Mutating a helical minibinder against a VOC family protein

The target is a VOC family protein from Actinomycetes, and the sequence used may be just one domain of it. The site spans the face of several strands, together with neighbouring helices, loops and the N-terminus.

Target sequence: MQLHHLGWAVHSIEASREHFETQLGLPYEGAEEFPTLTVAFFRAGATLIELLEPKSDEDEVAQFLRERGEGIHHCAYLVDDVATALADAEAHGMSLMDTVPRPGSRGTTIGFVDPRRADRILVEYVREPVA

Starting binder, 69 residues: DIEELFRELSEDLRELFERLRERYEEARDNGGSDRELRFLRRFLRQFQSVYEHFSPFGDDESFFEAFED

Backbone model:
């Protein structure tokens, strides 16, 4: 299992871009819009940093920001099969946030789980589309 | 179990962390602004929390000590 990306909650992608692109030196790779969230992608070698900006106060990331401020929201792990990873995670005591795989950013298939640890970092399983 | 799963991911996290640490050291050594250095230290400390979350034993704790000022 390999780290695919880190999700980083921010109040504003525009305000944060200088920090990630210039100060961290991570090339900007664009953004993708979802109904309640905008995601921006920054390349860190084989791994991405994903900035997460909520579009509405009801988005889960908006609640995260109110409670914890800007910072690490989740870690995403590359898997061969998301449904199998979700089943294994549940068997190991994680709470499933997604019970079935769903579409993610950039053509991926994803599923979120909550390992229920004190740091409250979530886990995402991700499968890349076949090239 | 969960601990075994997280052990397998620690090498990728370590490699990413080392690249980001080099960015901090470059900024520090090239006279980076106080604002820039505070951001990089904050980012790396949160990254340390990610690493400890997924590493069963935190072998590189001495590395993180440099970011506690």
């Amino acid at each position: 299992m390999q780290l695919h990306h880190l999700g980083w909650a921010v109040h504003s992608i525009e305000a944060s871009r200088e920090h990630f692109e210039t100060q961290l030196g991570l090339p900007y790779e664009g953004a993708e819009e979802f109904p309640t969230l905008t995601v921006a992608f920054f390349r860190a070698g084989a791994t991405l940093i994903e900035l997460l900006e909520p579009k509405s106060d009801e988005d889960e990331v908006a609640q995260f920001l109110r409670e914890r401020g800007e910072g690490i929201h989740h870690c995403a792990y590359l898997v061969d099969d998301v449904a199998t990873a979700l089943a294994d995670a549940e068997a190991h005591g994680m709470s499933l946030m997604d019970t079935v795989p769903r579409p993610g950013s950039r053509g991926t298939t994803i599923g979120f789980v909550d390992p229920r640890r004190a740091d409250r970092i979530l886990v995402e399983y991700v499968r890349e589309p076949v090239a | 179990d969960i601990e075994e799963l997280f052990r397998e991911l620690s090498e990728d996290l370590r490699e990413l962390f080392e690249r980001l640490r080099e960015r901090y050291e470059e900024a520090r050594d090239n006279g980076g602004s106080d604002r820039e250095l505070r951001f990089l230290r904050r980012f790396l400390r949160q990254f340390q929390s990610v690493y400890e979350h997924f590493s069963p034993f935190g072998d590189d704790e001495s590395f993180f000590e440099a970011f506690e000022d």

Every structure and outcome here was computed, and real binding may differ. Each mutant was built on the running best, beginning with the starting binder, which the model could not place with confidence. Mutations always refer to binder residues.

The first mutant combined E8→D and L20→F in helix 1, where neither old residue had reliable contacts to go by. The prediction placed it far above the start, and it became the running best. D8 lay against target M1, and F20 against target L24 and L26. A larger ring filling a hydrophobic patch is a plausible reason, though the mutations were not tested separately.

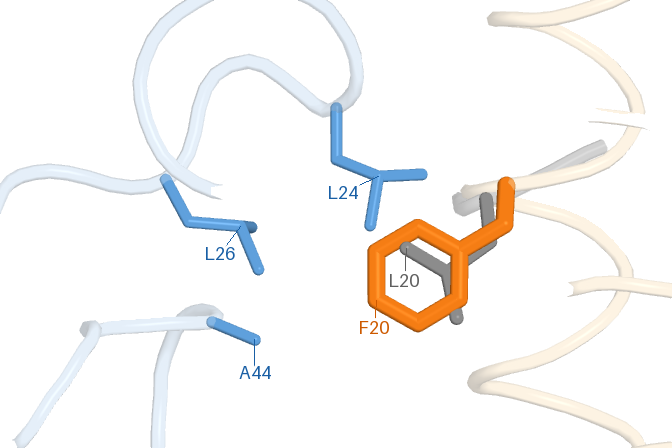
L20→F with target L24, L26 and A44; in the close-ups the old side chain is gray, the new one orange and target residues blue. Each close-up shows one of several predicted models, with close polar atoms joined by dashes; the text counts only contacts that most of the models share.

R35→Y changed a helix 2 arginine that rested on target H19. Predicted engagement of the target fell sharply, leaving no trustworthy pose. Perhaps this spot suits a flexible, charged side chain better than a rigid ring, but one lost contact hardly explains so large a drop.

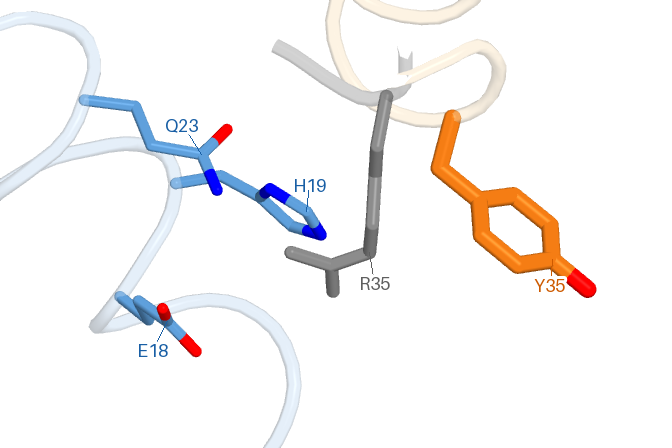
R35→Y with target E18, H19 and Q23.

E36→P, L40→V and F54→I came together in helix 2. E36 had touched target Q23, L40 target L24, and F54 target C75, I121 and V123. There was reason to expect much weaker binding, and the binder could no longer be placed reliably. Proline can disrupt a helix and the other two mutations shrink hydrophobic side chains, so any of them could be responsible.

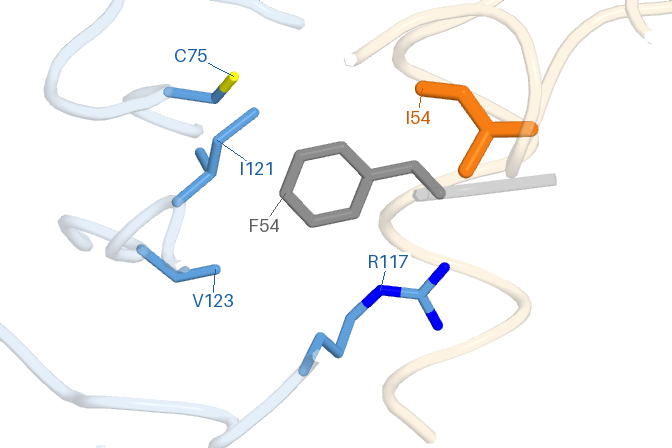
F54→I with target C75, R117, I121 and V123.

R23→L replaced a helix 1 arginine that hydrogen-bonded to the backbone of target T22 and Q23 and leaned on target L24. The model ranked it below the running best. Leucine kept the L24 contact, but its side chain cannot donate hydrogen bonds, which probably accounts for the loss.

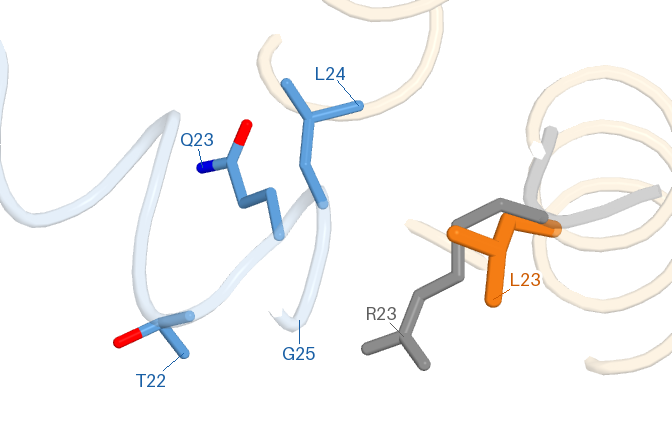
R23→L with target T22, Q23, L24 and G25.

Next came F6→Y, D12→W and L16→V in helix 1. F6 had packed against target M94, P115 and R117, D12 had hydrogen-bonded to the backbone of target L3, and L16 had only grazed target L3, L6, A44 and T47. Modelled engagement waned drastically, with no dependable pose. Swapping a small polar residue for bulky tryptophan is one suspect among the three.

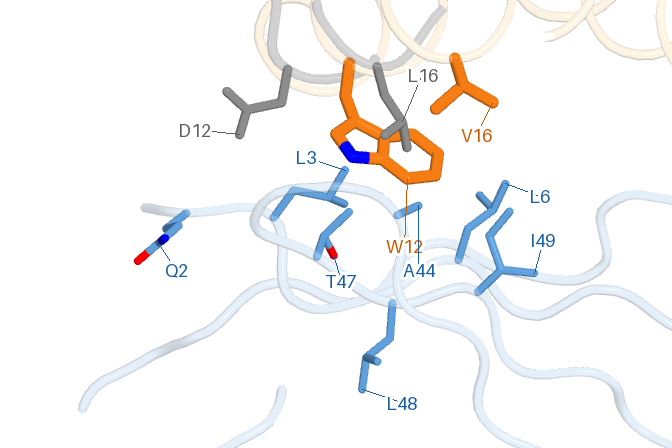
D12→W and L16→V with target Q2, L3, L6, A44 and T47.

S49→Y altered a helix 2 serine with no consistent target contact. Binding was expected to be stronger, and this became the running best. Y49 hydrogen-bonded to target R117 and D119 and packed against target D119 and I121. Tyrosine apparently reached a loop that serine could not, offering both a ring and a hydroxyl. The pose also shifted, bringing binder V50 onto target C75 and taking binder I2 and F6 off target M94.

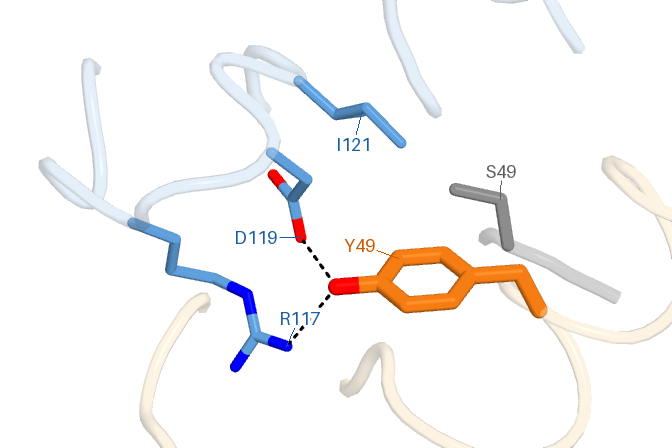
S49→Y with target R117, D119 and I121.

The following mutant carried L5→M in helix 1 with Q46→N and H53→F in helix 2. L5 had touched target M1, Q46 had packed on target W8 and I72 while bonding to the I72 backbone, and the backbone of H53 had bonded to target R117. The prediction put it below the running best. M5 reached target Y77 and Y125, N46 kept the glutamine's contacts, and F53 added packing on target P115, R117, D119 and I121. Elsewhere, binder R42 lost a hydrogen bond to the target E70 backbone, but the contacts offer no clear explanation.

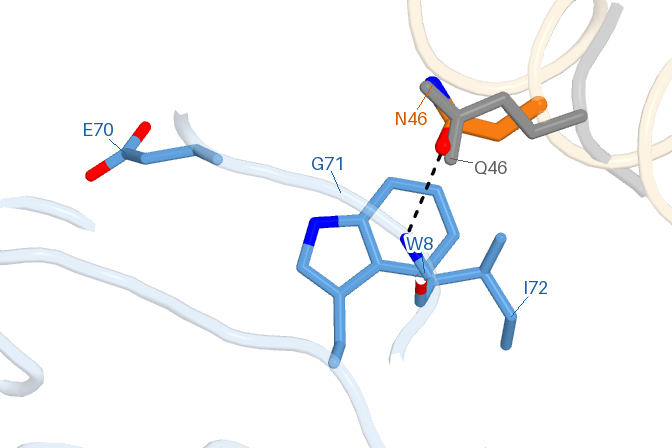
Q46→N with target W8, E70, G71 and I72.

L5→M was then paired with L9→I in helix 1 and F43→V in helix 2. L5 had touched target M1, L9 target L3 and Y77, and F43 target W8, F20 and L24. Predicted engagement intensified, making this the running best. In a shifted pose, M5 lay on target Y77, V123 and Y125, I9 on target C75 and Y77, and V43 on target W8 and L24. Binder I2 and F6 regained target M94. The smaller valine may have let the helices settle differently while methionine reached across the strands, but the credit belongs to the set.

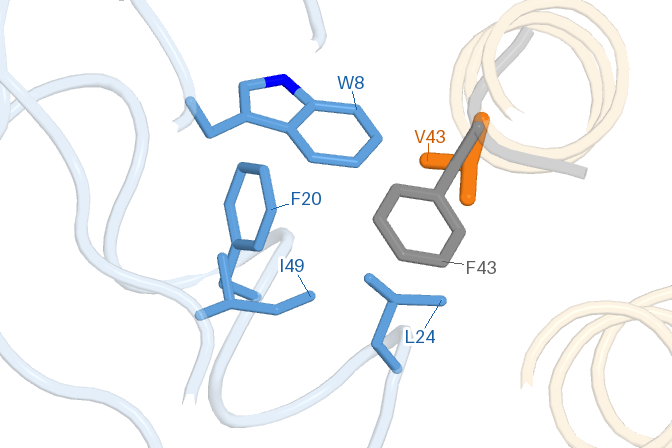
F43→V with target W8, F20, L24 and I49.

F6→Y was tried alone, changing the helix 1 ring that sat against target M94, P115 and R117. There was reason to expect weaker binding. Y6 kept only M94, and binder D8 and D12 lost contacts with the target's N-terminus. The added hydroxyl seems to fit poorly here, which may also have contributed to the earlier drop with Y6.

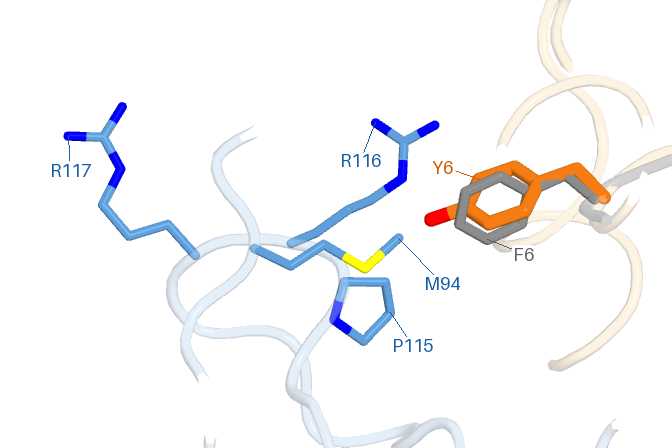
F6→Y with target M94, P115, R116 and R117.

F47→L and F54→Y changed two helix 2 rings. F47 had covered target L6, W8 and I72, while F54 nestled among target C75, P115, R117, A118, I121 and V123. The model placed the pair below the running best. L47 merely brushed target L6 and I72, and Y54 made only glancing contact with target Y77, R117 and I121. Leucine was probably too small, or the hydroxyl unwelcome in a largely nonpolar pocket, or both.

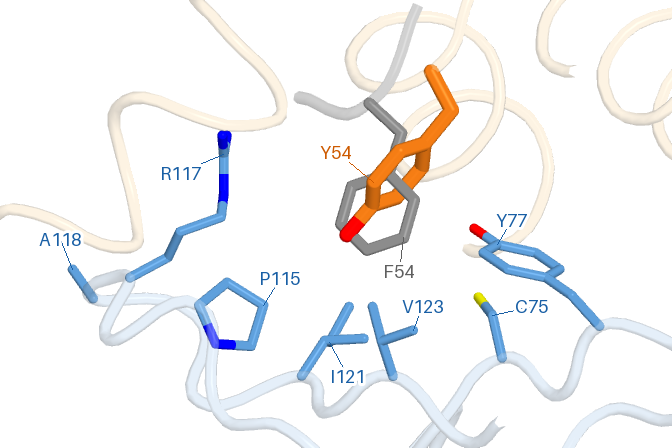
F54→Y with target C75, Y77, P115, R117, A118, I121 and V123.

Another mutant joined E36→A and Q46→E in helix 2 with F64→L in helix 3. E36 had touched target Q23, Q46 had packed on target W8, G71 and I72 with its bond to the I72 backbone, and F64 had no regular target contact. Computed engagement waned. A36 and E46 kept the old contacts, E46 added a salt bridge to target R68, and L64 stayed off the target. However, binder Y49 lost its bond to the target D119 backbone. The salt bridge may have disturbed Y49, which also used R68, or losing F64 may have loosened the binder's own fold.

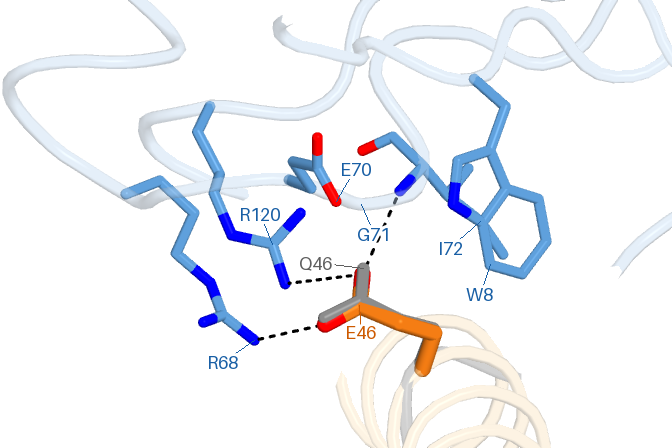
Q46→E with target W8, R68, G71 and I72.

L16→I and R23→E in helix 1 were combined with Q46→V in helix 2. L16 had touched target T47, R23 by now only skimmed target T22 through G25, and Q46 held its place at target W8, G71 and I72. Binding was expected to be far weaker, and no reliable pose emerged. Valine has no side-chain hydrogen bond to offer, glutamate reverses a charge, and beta-branched residues suit helices less well, so the cause stayed unresolved.

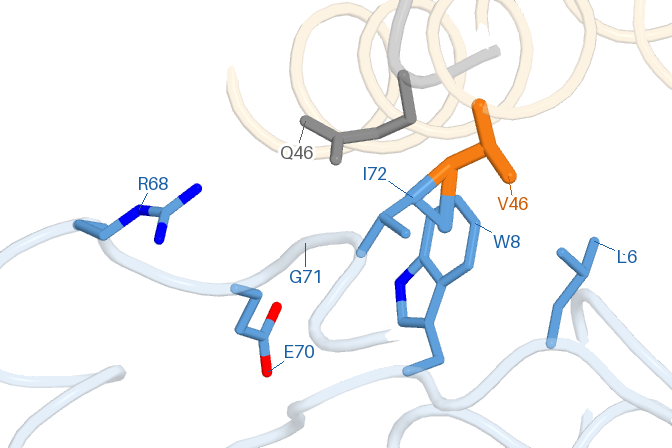
Q46→V with target L6, W8, G71 and I72.

M5→I replaced the helix 1 methionine lying across target Y77, V123 and Y125. The prediction placed it far below the running best. I5 touched only target M94, and binder D8 lost its hydrogen bond to target Y77. This position probably needs a long, flexible side chain, since leucine had not reached V123 or Y125 either.

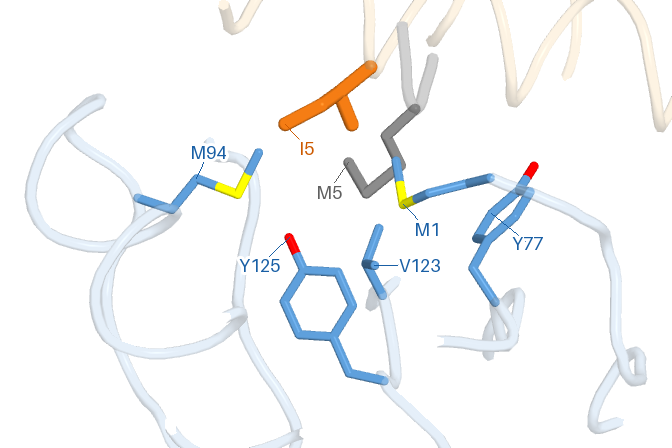
M5→I with target Y77, M94, V123 and Y125.

D12→L in helix 1 came with E36→D and Y49→P in helix 2. D12 had bonded to the backbone of target Q2 and L3, E36 had touched target Q23, and Y49 had packed on target R68 and A118 while bonding to the target D119 backbone. Modelled engagement weakened. L12 packed on target M1 and L3 without hydrogen bonds, P49 had no lasting contact, and D36 gained bonds to target H19 and Q23. The two lost polar anchors, along with a proline in mid-helix, likely outweighed that gain.

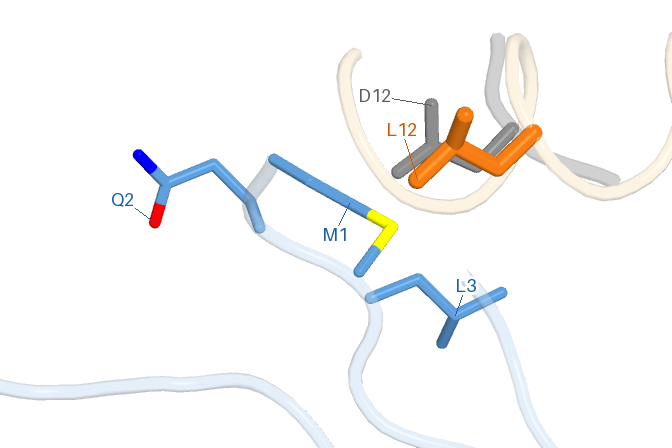
D12→L with target M1, Q2 and L3.

Q46→N was tested alone, shortening the helix 2 glutamine at target W8, G71 and I72. There was reason to expect about the same binding, and the running best kept Q46. Asparagine preserved both the packing and the bond to the I72 backbone, so either amide seems to serve. Since M5 also proved useful, H53→F becomes the main suspect in the earlier N46 mutant, although that had a different background.

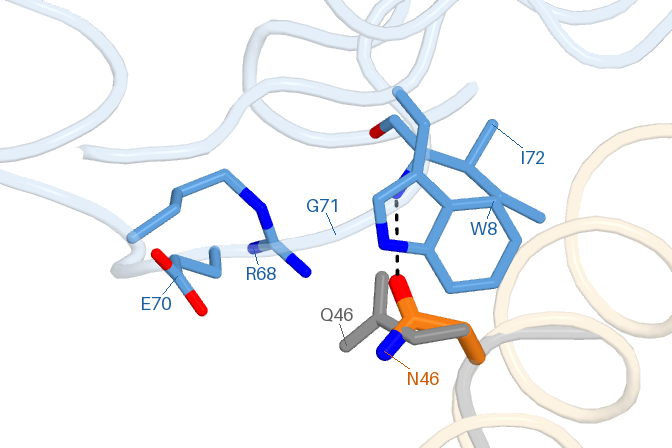
Q46→N with target W8, G71 and I72.

I9→F in helix 1 was combined with Y49→I in helix 2. I9 had packed on target C75 and Y77, and Y49 had engaged target R68, A118 and D119. The model ranked the pair below the running best. F9 added target L3, but I49 scarcely reached target R68, D119 and I121, and binder I2 and F6 came off target M94. Losing the tyrosine probably hurt, and the larger F9 may have displaced helix 1.

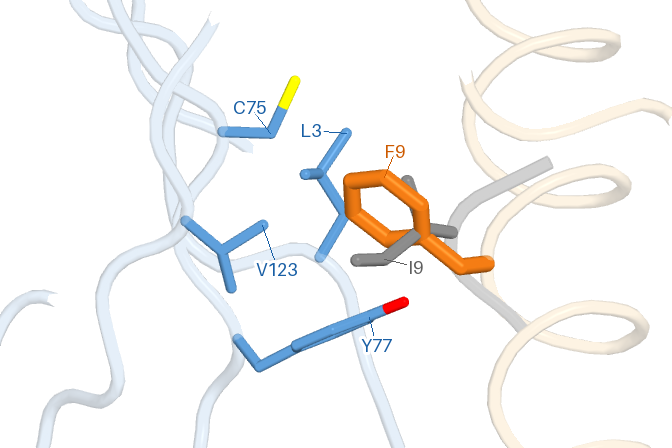
I9→F with target L3, C75, Y77 and V123.

The overall best carried L5→M, E8→D, L9→I, L20→F, F43→V and S49→Y. It was predicted to bind far better than the start, with a confidently modelled interface.

Final binder: DIEEMFRDISEDLRELFERFRERYEEARDNGGSDRELRFLRRVLRQFQYVYEHFSPFGDDESFFEAFED

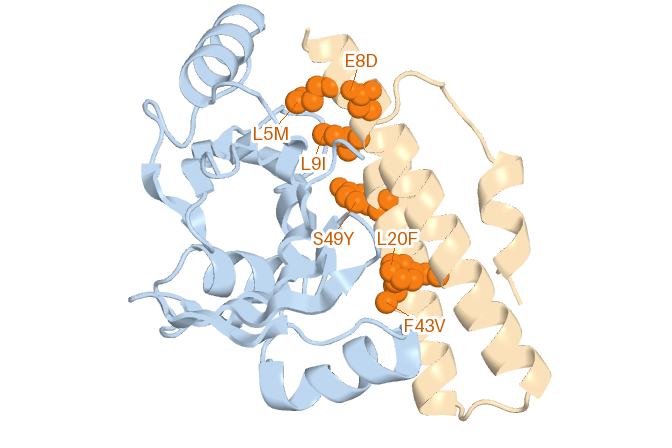
The final complex, with the target pale blue, the binder pale orange and side chains that differ from the start as orange spheres.

The predictions favor two helices laying hydrophobic side chains across this target. On helix 1, that means a flexible methionine at 5 for target Y77, V123 and Y125, and phenylalanine at 6 for target M94 and P115. With less direct evidence, they also favor isoleucine at 9 and phenylalanine at 20. On helix 2, the best design put valine at 43 and phenylalanine at 47 against target W8, and phenylalanine at 54 among target C75, I121 and V123.

Around that core, the predictions favor polar groups that reach the target's backbone: aspartate at 12 for the N-terminus, an amide at 46 for I72, and tyrosine at 49 for the D119 loop. They also favor keeping the arginines at 23 and 35. They argue against isoleucine at 5 and tyrosine at 6 or 35 and, from combined mutants only, against helix prolines, smaller or hydroxylated residues at 54, and hydrophobic replacements for the polar anchors.